Q: An arginine on a loop of the target, a nitroreductase from Mycobacteriaceae, meets the first, second and third helices of an 83-residue minibinder. Here are the sequences.

Target: MSDQRVVQPSDQARDRHARTRVPIHPPIAARWSPRAFDRDAVVTYEQLIALLEAARWAATWGHRQPVRYVVGLRGTEAFATIAGLLRRGNSYAHAASALILVCADQGEDDRTALYSAVDAGAAIANMSVEAVARGLIAHPMAGFDVDGARTAFDLPDGLRPLAVVAAGALGDYAQVTPEIAERDGRPRERSPLEEIVLNWSGAWPSSGAGFPQLAELGDDPVVEQ

Starting binder: VSLSIEEILDIIDDMIEEILEGYGVSESDYVTNAATLSEGMSDEDRELLKFLFRLRDELEGLDPDDPDARNFDDPPPRRRRRR

Co-folded model of the target and the binder:
């Protein structure tokens, strides 16, 4: 008996929106990494291809396009293999509709390897935002057996597994263990913009004024590091 | 000689696995469907599983640098009780 359902945009019921100083694009504000997946939800061909296209169109250093994917849809051998590589702390992701192993060709030197990881991060971010825009969820995971992934998929030596992305529909928090429900119920927080913008200035204009010229900023003695 | 946190976590893992195997349930199924799957368990096993999962979660929180426990968008660690 098949108990599958197609995910709808309205499946995003839990309000975990980012708190921002000014409005940002709604799928970015709504994106978070849930640990409750609907075990019966499936991703359609169109949904899967959209996630991969969003990832494909991320900017890459030098147009190098180093990012590679192994896609496992629930019920396939690839899914079972990727799921078996997940660490115990990521066992909730077995309920996902898809597991996507994200790899990057690290090239031959440290600078190329660095930007291959930057490129993979951009691809994962694009994929995650596209998932939310379509009523899906996505959870990128670092906790998996990297060497096991290389062996299981016969990956070339230069191709480094970096993350597994779980994709699907938001599940029912009444069904998960209390530890998952508690962890996913914690407030979403980020460091304030003043802390992460290294040259943040109290002299920055209010709405409508534009930014001061750099020469004028250079005369401000109160900007401390 | 005392046990390391990792050794204690291994013991807890083995205990969880043994209880769940007695019901034909994998941990991956249990963590995403605990309310339904626990309905078929004895009261004793249900309470023991709750304790073991809570204990494991607390012990894993004592190692904030464990890279295998961290994902890219993890919530902040829980505050620890202070004396």
């Amino acid at each position: 008996m098949s108990d599958q359902r197609v995910v709808q945009p309205s499946d995003q019921a839990r309000d975990r929106h980012a708190r921002t100083r000014v409005p940002i694009h709604p799928p970015i504000a709504a994106r978070w990494s849930p640990r409750a997946f609907d075990r019966d939800a499936v991703v359609t061909y169109e949904q899967l291809i959209a996630l991969l296209e969003a990832a494909r169109w991320a900017a890459t250093w030098g147009h190098r396009q180093p990012v590679r994917y192994v896609v496992g849809l629930r019920g396939t051998e690839a899914f079972a293999t990727i799921a078996g590589l997940l660490r115990r702390g990521n066992s909730y992701a077995h309920a996902a509709s898809a597991l996507i192993l994200v790899c990057a060709d690290q090239g031959e030197d440290d600078r190329t390897a660095l930007y291959s990881a930057v490129d993979a991060g951009a691809a994962i971010a694009n994929m995650s935002v596209e998932a939310v825009a379509r009523g899906l969820i996505a959870h990128p995971m670092a906790g998996f057996d990297v060497d096991g992934a290389r062996t299981a998929f016969d990956l070339p030596d230069g191709l480094r597994p970096l993350a597994v992305v779980a994709a699907g529909a938001l599940g029912d928090y009444a069904q998960v263990t209390p530890e998952i429900a508690e962890r996913d119920g914690r407030p979403r927080e980020r460091s304030p913009l003043e802390e992460i913008v290294l040259n943040w200035s109290g002299a920055w204009p209010s709405s409508g004024a534009g930014f001061p010229q750099l020469a004028e900023l250079g005369d401000d003695p109160v900007v401390e590091q | 000689v005392s046990l390391s946190i990792e050794e204690i976590l291994d013991i807890i893992d083995d205990m969880i696995e043994e209880i769940l195997e007695g019901y034909g349930v994998s941990e991956s199924d249990y963590v995403t469907n605990a309310a339904t799957l626990s309905e078929g368990m004895s009261d004793e096993d249900r309470e023991l599983l709750k304790f073991l999962f809570r204990l494991r979660d607390e012990l894993e929180g004592l190692d904030p640098d464990d890279p295998d426990a961290r994902n890219f968008d993890d919530p902040p660690p829980r505050r620890r009780r202070r004396r």

Which arginine is it?

A: Target Arg88. Every structure here, and every gain, loss or tie, is computed rather than measured. Swapped residues always belong to the binder, and their partners to the target. Each trial is compared with the baseline, the best design so far.

Q: The first trial is Asp13→Leu/Asn33→Leu/Asp74→Ser/Arg78→His. Asp13 salt-bridges Arg88, Asn33 grazes Arg39 and Gln175, and in the tail, Asp74 pairs with Arg35 and Arg78 with Glu182. What happens?

A: This is predicted to impair binding greatly, and no reliable pose emerges. Removing several charge pairs together may be responsible.

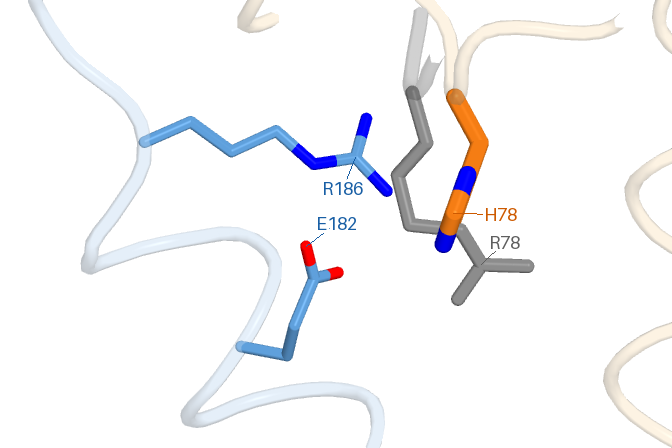
Arg78→His beside target Glu182 and Arg186, with the old side chain gray, the new one orange and target residues blue. Each close-up shows one of several predicted models, with close polar atoms joined by dashes; the text counts only contacts that most of the models share.

Q: What about Asn71→Phe? This loop asparagine hydrogen-bonds to Asn90, Tyr92, His139 and the Ala142 backbone.

A: The swap is predicted to impair binding. The ring only brushes Arg35, Asn90 and Arg183, probably because it cannot replace the amide's hydrogen bonds.

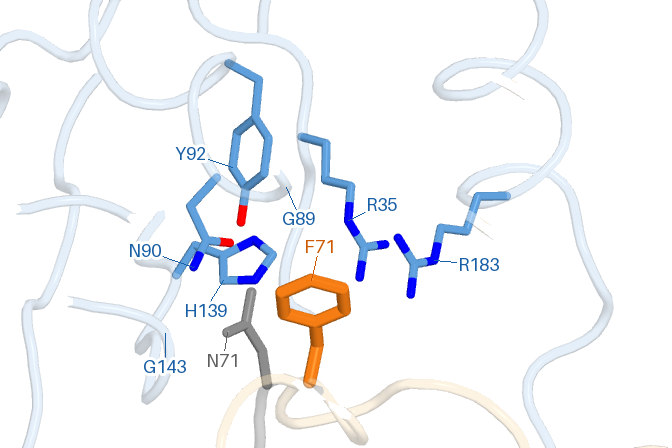
Asn71→Phe near target Arg35, Asn90, Tyr92 and His139.

Q: And Ala35→Thr/Arg70→Ile/Pro77→Trp/Arg78→Trp? Ala35, in helix 2, bonds backbone to backbone with Gln175. Arg70 skims Ala142, Pro77 skims Arg186, and Arg78 pairs with Glu182.

A: Predicted binding is about unchanged. Thr35 adds a hydrogen bond to the Ala174 backbone, while neither tryptophan finds a lasting partner. Arg78's salt bridge seems dispensable here.

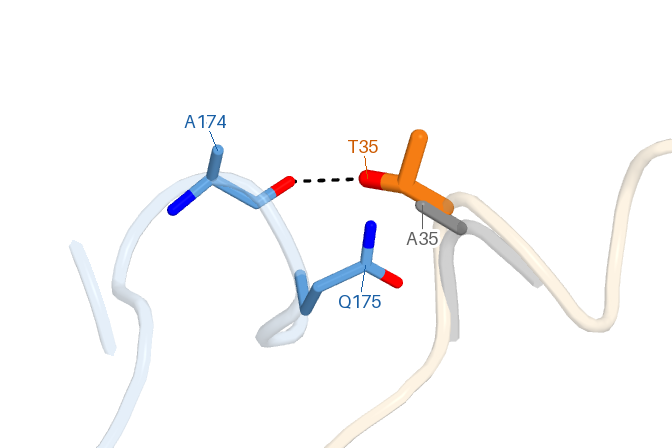
Ala35→Thr with target Ala174 and Gln175.

Q: How does Ala34→Leu/Phe53→Leu/Phe72→Pro/Asp73→Ala fare? Ala34 bonds to the Gln175 backbone and Phe53 grazes Glu179. Phe72 lies against Pro140, Met141, Ala142 and Ala163, while Asp73 bridges Arg31 and Arg190.

A: It is predicted to impair binding severely, leaving no dependable pose. Losing the loop's aromatic ring and neighboring acid is a plausible cause, though neither is isolated.

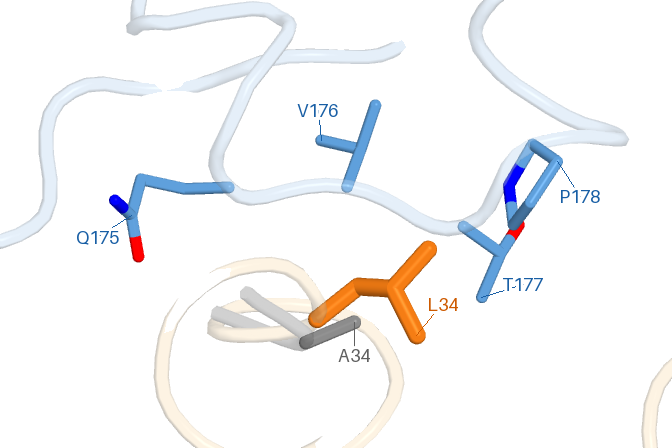
Ala34→Leu beside target Gln175, Val176 and Thr177.

Q: Take Phe53→Val/Asn71→Val/Asp73→Arg/Arg78→Lys. The old residues supply, respectively, the light Glu179 contact, the bonds around Asn90, the Arg31 and Arg190 bridges, and the Glu182 pairing.

A: Together they are predicted to impair binding sharply, and the placement is uncertain. Arg73 would bring positive charge toward target arginines, and Val71 lacks a polar side chain; both may contribute.

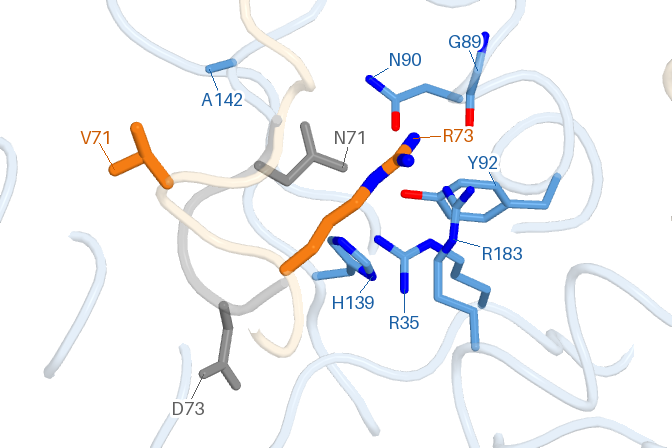
Asn71→Val/Asp73→Arg laid onto the baseline pose, near target Arg35, Asn90 and Tyr92.

Q: What of Asn33→Ser/Arg56→Gln/Asp57→Ile/Asp74→Ser? Asn33 skims Arg39. In helix 3, Arg56 sits against like-charged Arg88 and Asp57 bridges Arg183. Asp74 pairs with Arg35.

A: Little change in binding is predicted. Gln56 leaves Arg88, Ile57 rests on Glu179, and both aspartate bridges disappear. Relieved repulsion may offset the lost attraction.

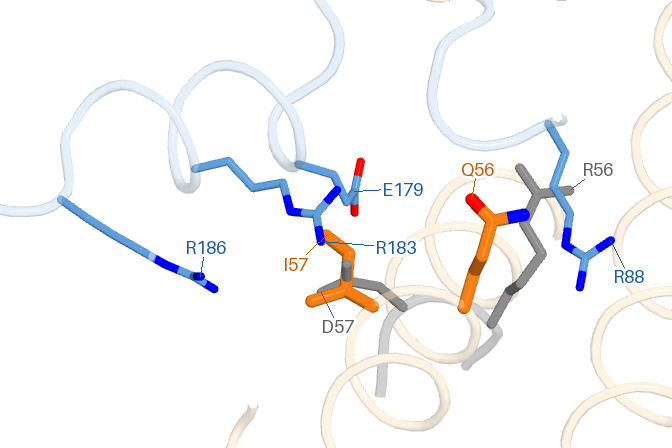
Asp57→Ile/Arg56→Gln with target Arg88, Glu179 and Arg183.

Q: And Asn71→Trp, replacing the amide that bonds to Asn90, Tyr92 and His139?

A: That is predicted to impair binding. The pose shifts, with Trp71 settling on Pro140 and Ala142 while binder Phe72 loses them. The bulky ring apparently displaces its neighbor, besides giving up the hydrogen bonds.

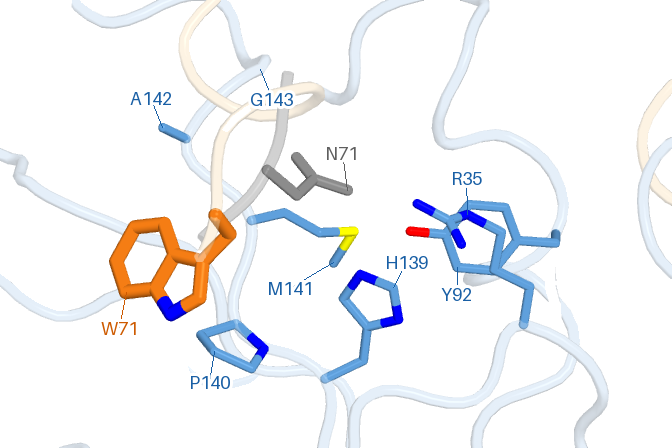
Asn71→Trp near target Pro140, Met141 and Ala142.

Q: What about Asn33→Gln, where the helix 2 asparagine hardly reaches Arg39 and Gln175?

A: It is predicted to improve binding and becomes the baseline. Gln33 lies against Arg39, and binder Phe53 gains contact with Thr177. The extra methylene probably supplies the reach.

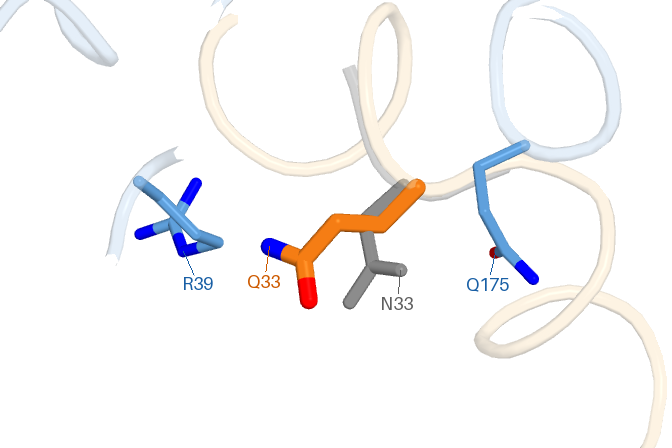
Asn33→Gln with target Arg39 and Gln175.

Q: Now Ala35→Gly. The alanine touches Gln175 and bonds to its backbone.

A: Removing the methyl is predicted to impair binding. The backbone bond survives but the packing goes, and glycine's flexibility may also loosen the helix.

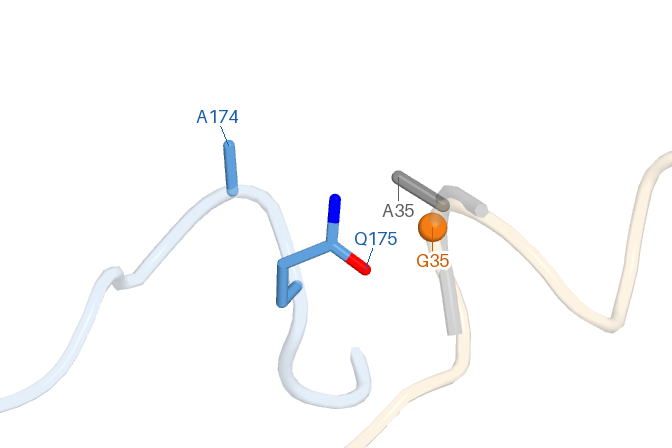
Ala35→Gly beside target Ala174 and Gln175.

Q: How about Asp57→Ser/Asp68→Glu/Asn71→Asp/Arg78→Ala? Asp57 rests on Glu179, Asp68 bridges Arg87, Asn71 bonds around Asn90, and Arg78 pairs with Glu182.

A: Binding is predicted to stay about level. Ser57 hydrogen-bonds to Glu179, and Asp71 bridges Arg35 while still bonding to His139. The Arg87 and Glu182 bridges go, so gains and losses may cancel.

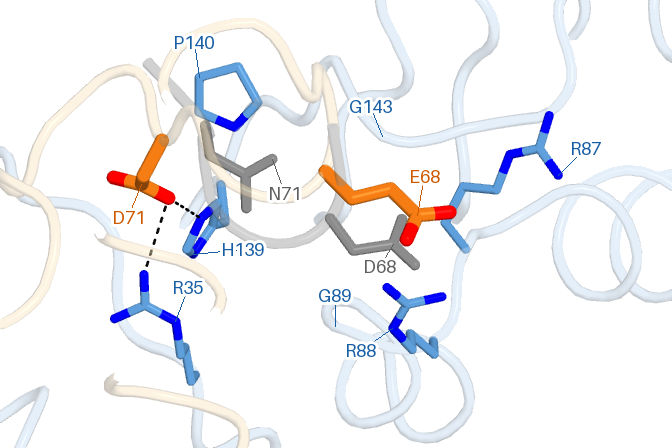
Asn71→Asp/Asp68→Glu near target Arg35, Arg87 and His139.

Q: And Glu27→Tyr/Ala35→Gly/Asn71→Asp/Phe72→Trp? Glu27, in helix 2, touches Arg88, Ala35 touches Gln175, Asn71 makes its polar bonds, and Phe72 covers the Pro140 patch.

A: The combination is predicted to improve binding, and the whole set joins the baseline. Tyr27 spans Arg88 and Ser91, Asp71 bridges Arg35, and Trp72 covers the same patch. Added aromatic surface may help, but no swap can be singled out. Gly35 comes along despite its setback alone.

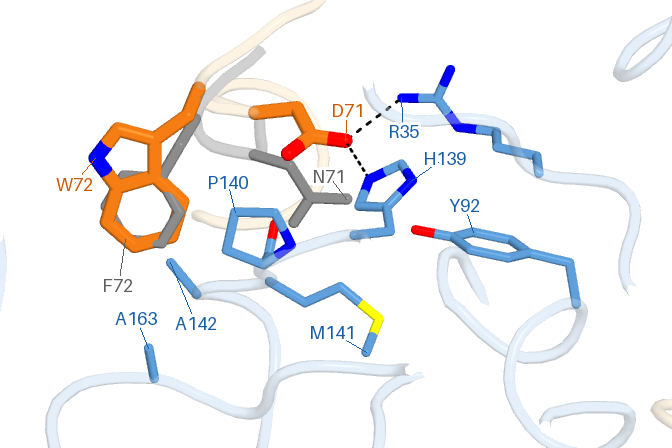
Asn71→Asp/Phe72→Trp with target Arg35, Pro140, Met141 and Ala163.

Q: Consider Gly22→Pro/Asp57→Ser/Gly61→Asp/Pro75→Asn. Neither glycine, in helices 1 and 3, has a steady partner. Asp57 now bridges Arg183 and Arg186 but lies near Glu182, and Pro75 touches Arg186.

A: These swaps are predicted to improve binding, giving a new baseline. Asp61 takes over the bridges, Ser57 hydrogen-bonds to Arg183, and Asn75 bonds to both arginines' backbones. Pro22 has no lasting contact. Moving the acid one turn along plausibly keeps the attraction while avoiding Glu182.

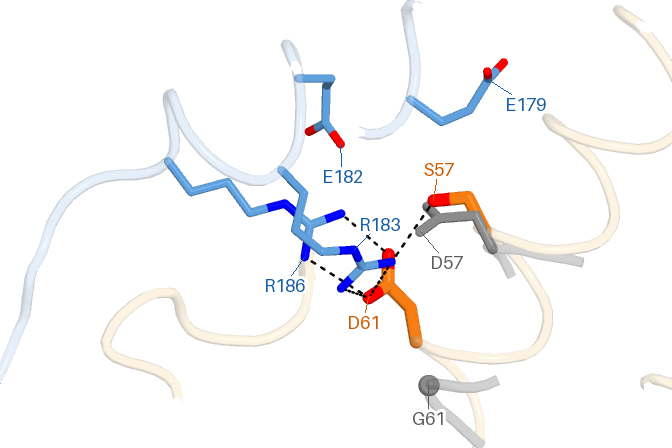
Asp57→Ser/Gly61→Asp with target Glu182, Arg183 and Arg186.

Q: What about Glu17→Leu/Val31→Leu/Gln33→Leu/Asp74→Lys? Glu17 bridges Arg88, Val31 touches Ser91 and Tyr92, Gln33 hydrogen-bonds to Arg39, and Asp74 now bridges Arg31 and Arg190.

A: The set is predicted to impair binding. Leu31 reaches Ile180, but Leu33 loses the hydrogen bond, helix 1 loses its Arg88 bridges, and Lys74 sits near Arg35. Poorer charge matching likely outweighs the added packing.

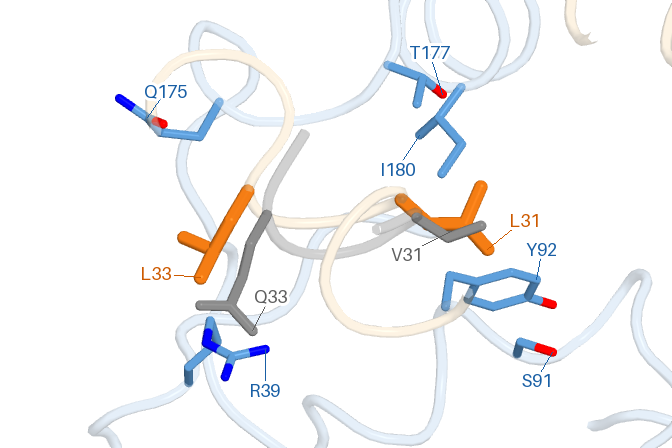
Val31→Leu/Gln33→Leu near target Arg39, Tyr92 and Ile180.

Q: And Ser28→Ala, where the helix 2 serine hydrogen-bonds to His94?

A: No appreciable effect on binding is predicted, so serine stays. Alanine still touches His94, suggesting the hydroxyl adds little.

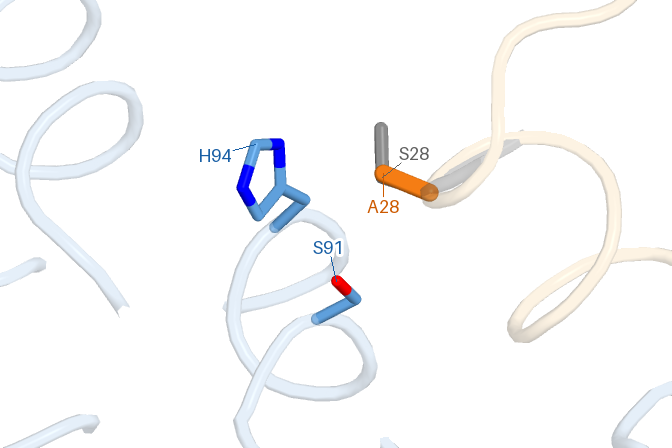
Ser28→Ala beside target Ser91 and His94.

Q: How does Thr32→Glu/Ala34→Asn/Glu60→Trp/Arg78→Trp do? Thr32 touches Tyr92 and Ala95, Ala34 bonds to Gln175, Glu60 in helix 3 bridges Arg183, and Arg78 pairs with Glu182.

A: This trial is predicted to impair binding. Glu32 and Asn34 keep the old contacts, Glu32 adding a bond to Phe37's backbone. Trp60 lies on Gly89 and Arg183, and Trp78 is unengaged. Losing the Arg183 bridge may matter, but the cause isn't isolated.

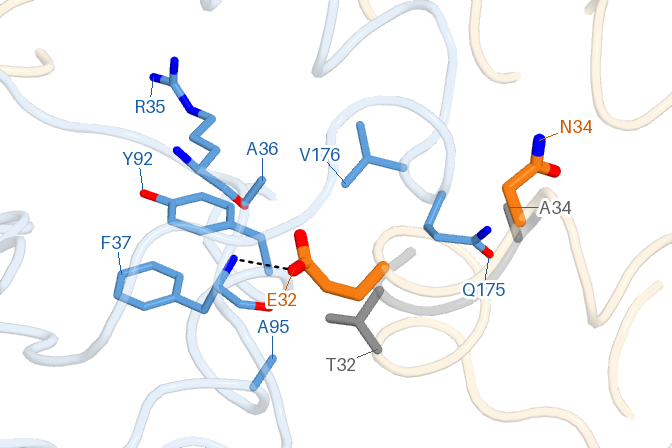
Thr32→Glu/Ala34→Asn with target Phe37, Tyr92 and Gln175.

Q: And Asp61→Tyr/Asp68→Val/Asp71→Met/Arg78→Asp? Asp61 bridges Arg183 and Arg186, Asp68 bridges Arg87, Asp71 bonds to Asn90 and the Ala142 and Gly143 backbones, and Arg78 pairs with Glu182.

A: They are predicted to impair binding. Tyr61 hydrogen-bonds to Arg183, but Val68 disengages, Met71 only skims Met141, and Asp78 hardly meets Arg186. Stripping acids from this arginine-rich surface is the likely cost.

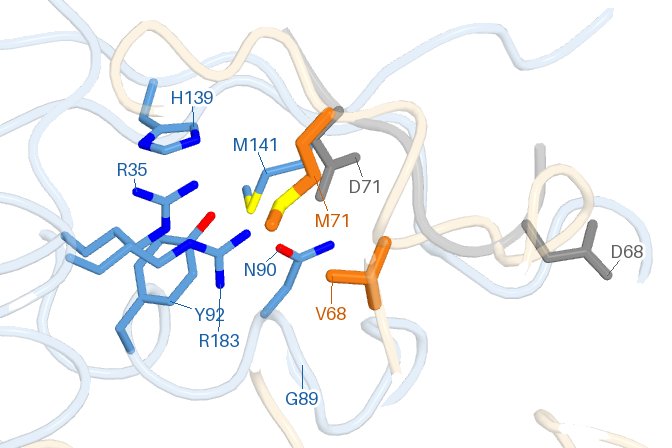
Asp71→Met/Asp68→Val near target Arg35, Asn90 and Met141.

Q: Which design comes out best?

A: The baseline from trial twelve, predicted to bind far better than the start, with a confidently modelled interface. It carries Gly22→Pro/Glu27→Tyr/Asn33→Gln/Ala35→Gly/Asp57→Ser/Gly61→Asp/Asn71→Asp/Phe72→Trp/Pro75→Asn.

Final binder: VSLSIEEILDIIDDMIEEILEPYGVSYSDYVTQAGTLSEGMSDEDRELLKFLFRLRSELEDLDPDDPDARDWDDNPPRRRRRR

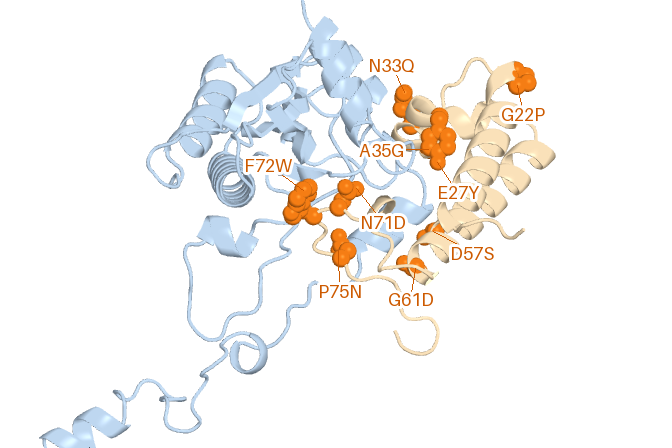
The final complex, target pale blue and binder pale orange, with side chains that differ from the start as orange spheres.

Q: What does this target want from a binder?

A: The predictions favor acids facing its arginines: binder positions 10, 13, 14 and 17 around Arg88, 60 and 61 by Arg183 and Arg186, and 73 and 74 by Arg35, Arg31 and Arg190. They favor a small polar residue at binder 71, an aromatic at 72 over target Pro140 and Met141, and glutamine at 33 reaching target Arg39. Helix 2 holds target Gln175 and Thr177 largely through backbone bonds, while binder 28 and 78 appear more forgiving. They disfavor bulky or hydrophobic residues at binder 71 and, judging from combined swaps, positive charge at 73 or 74 or the removal of several acids that face arginines.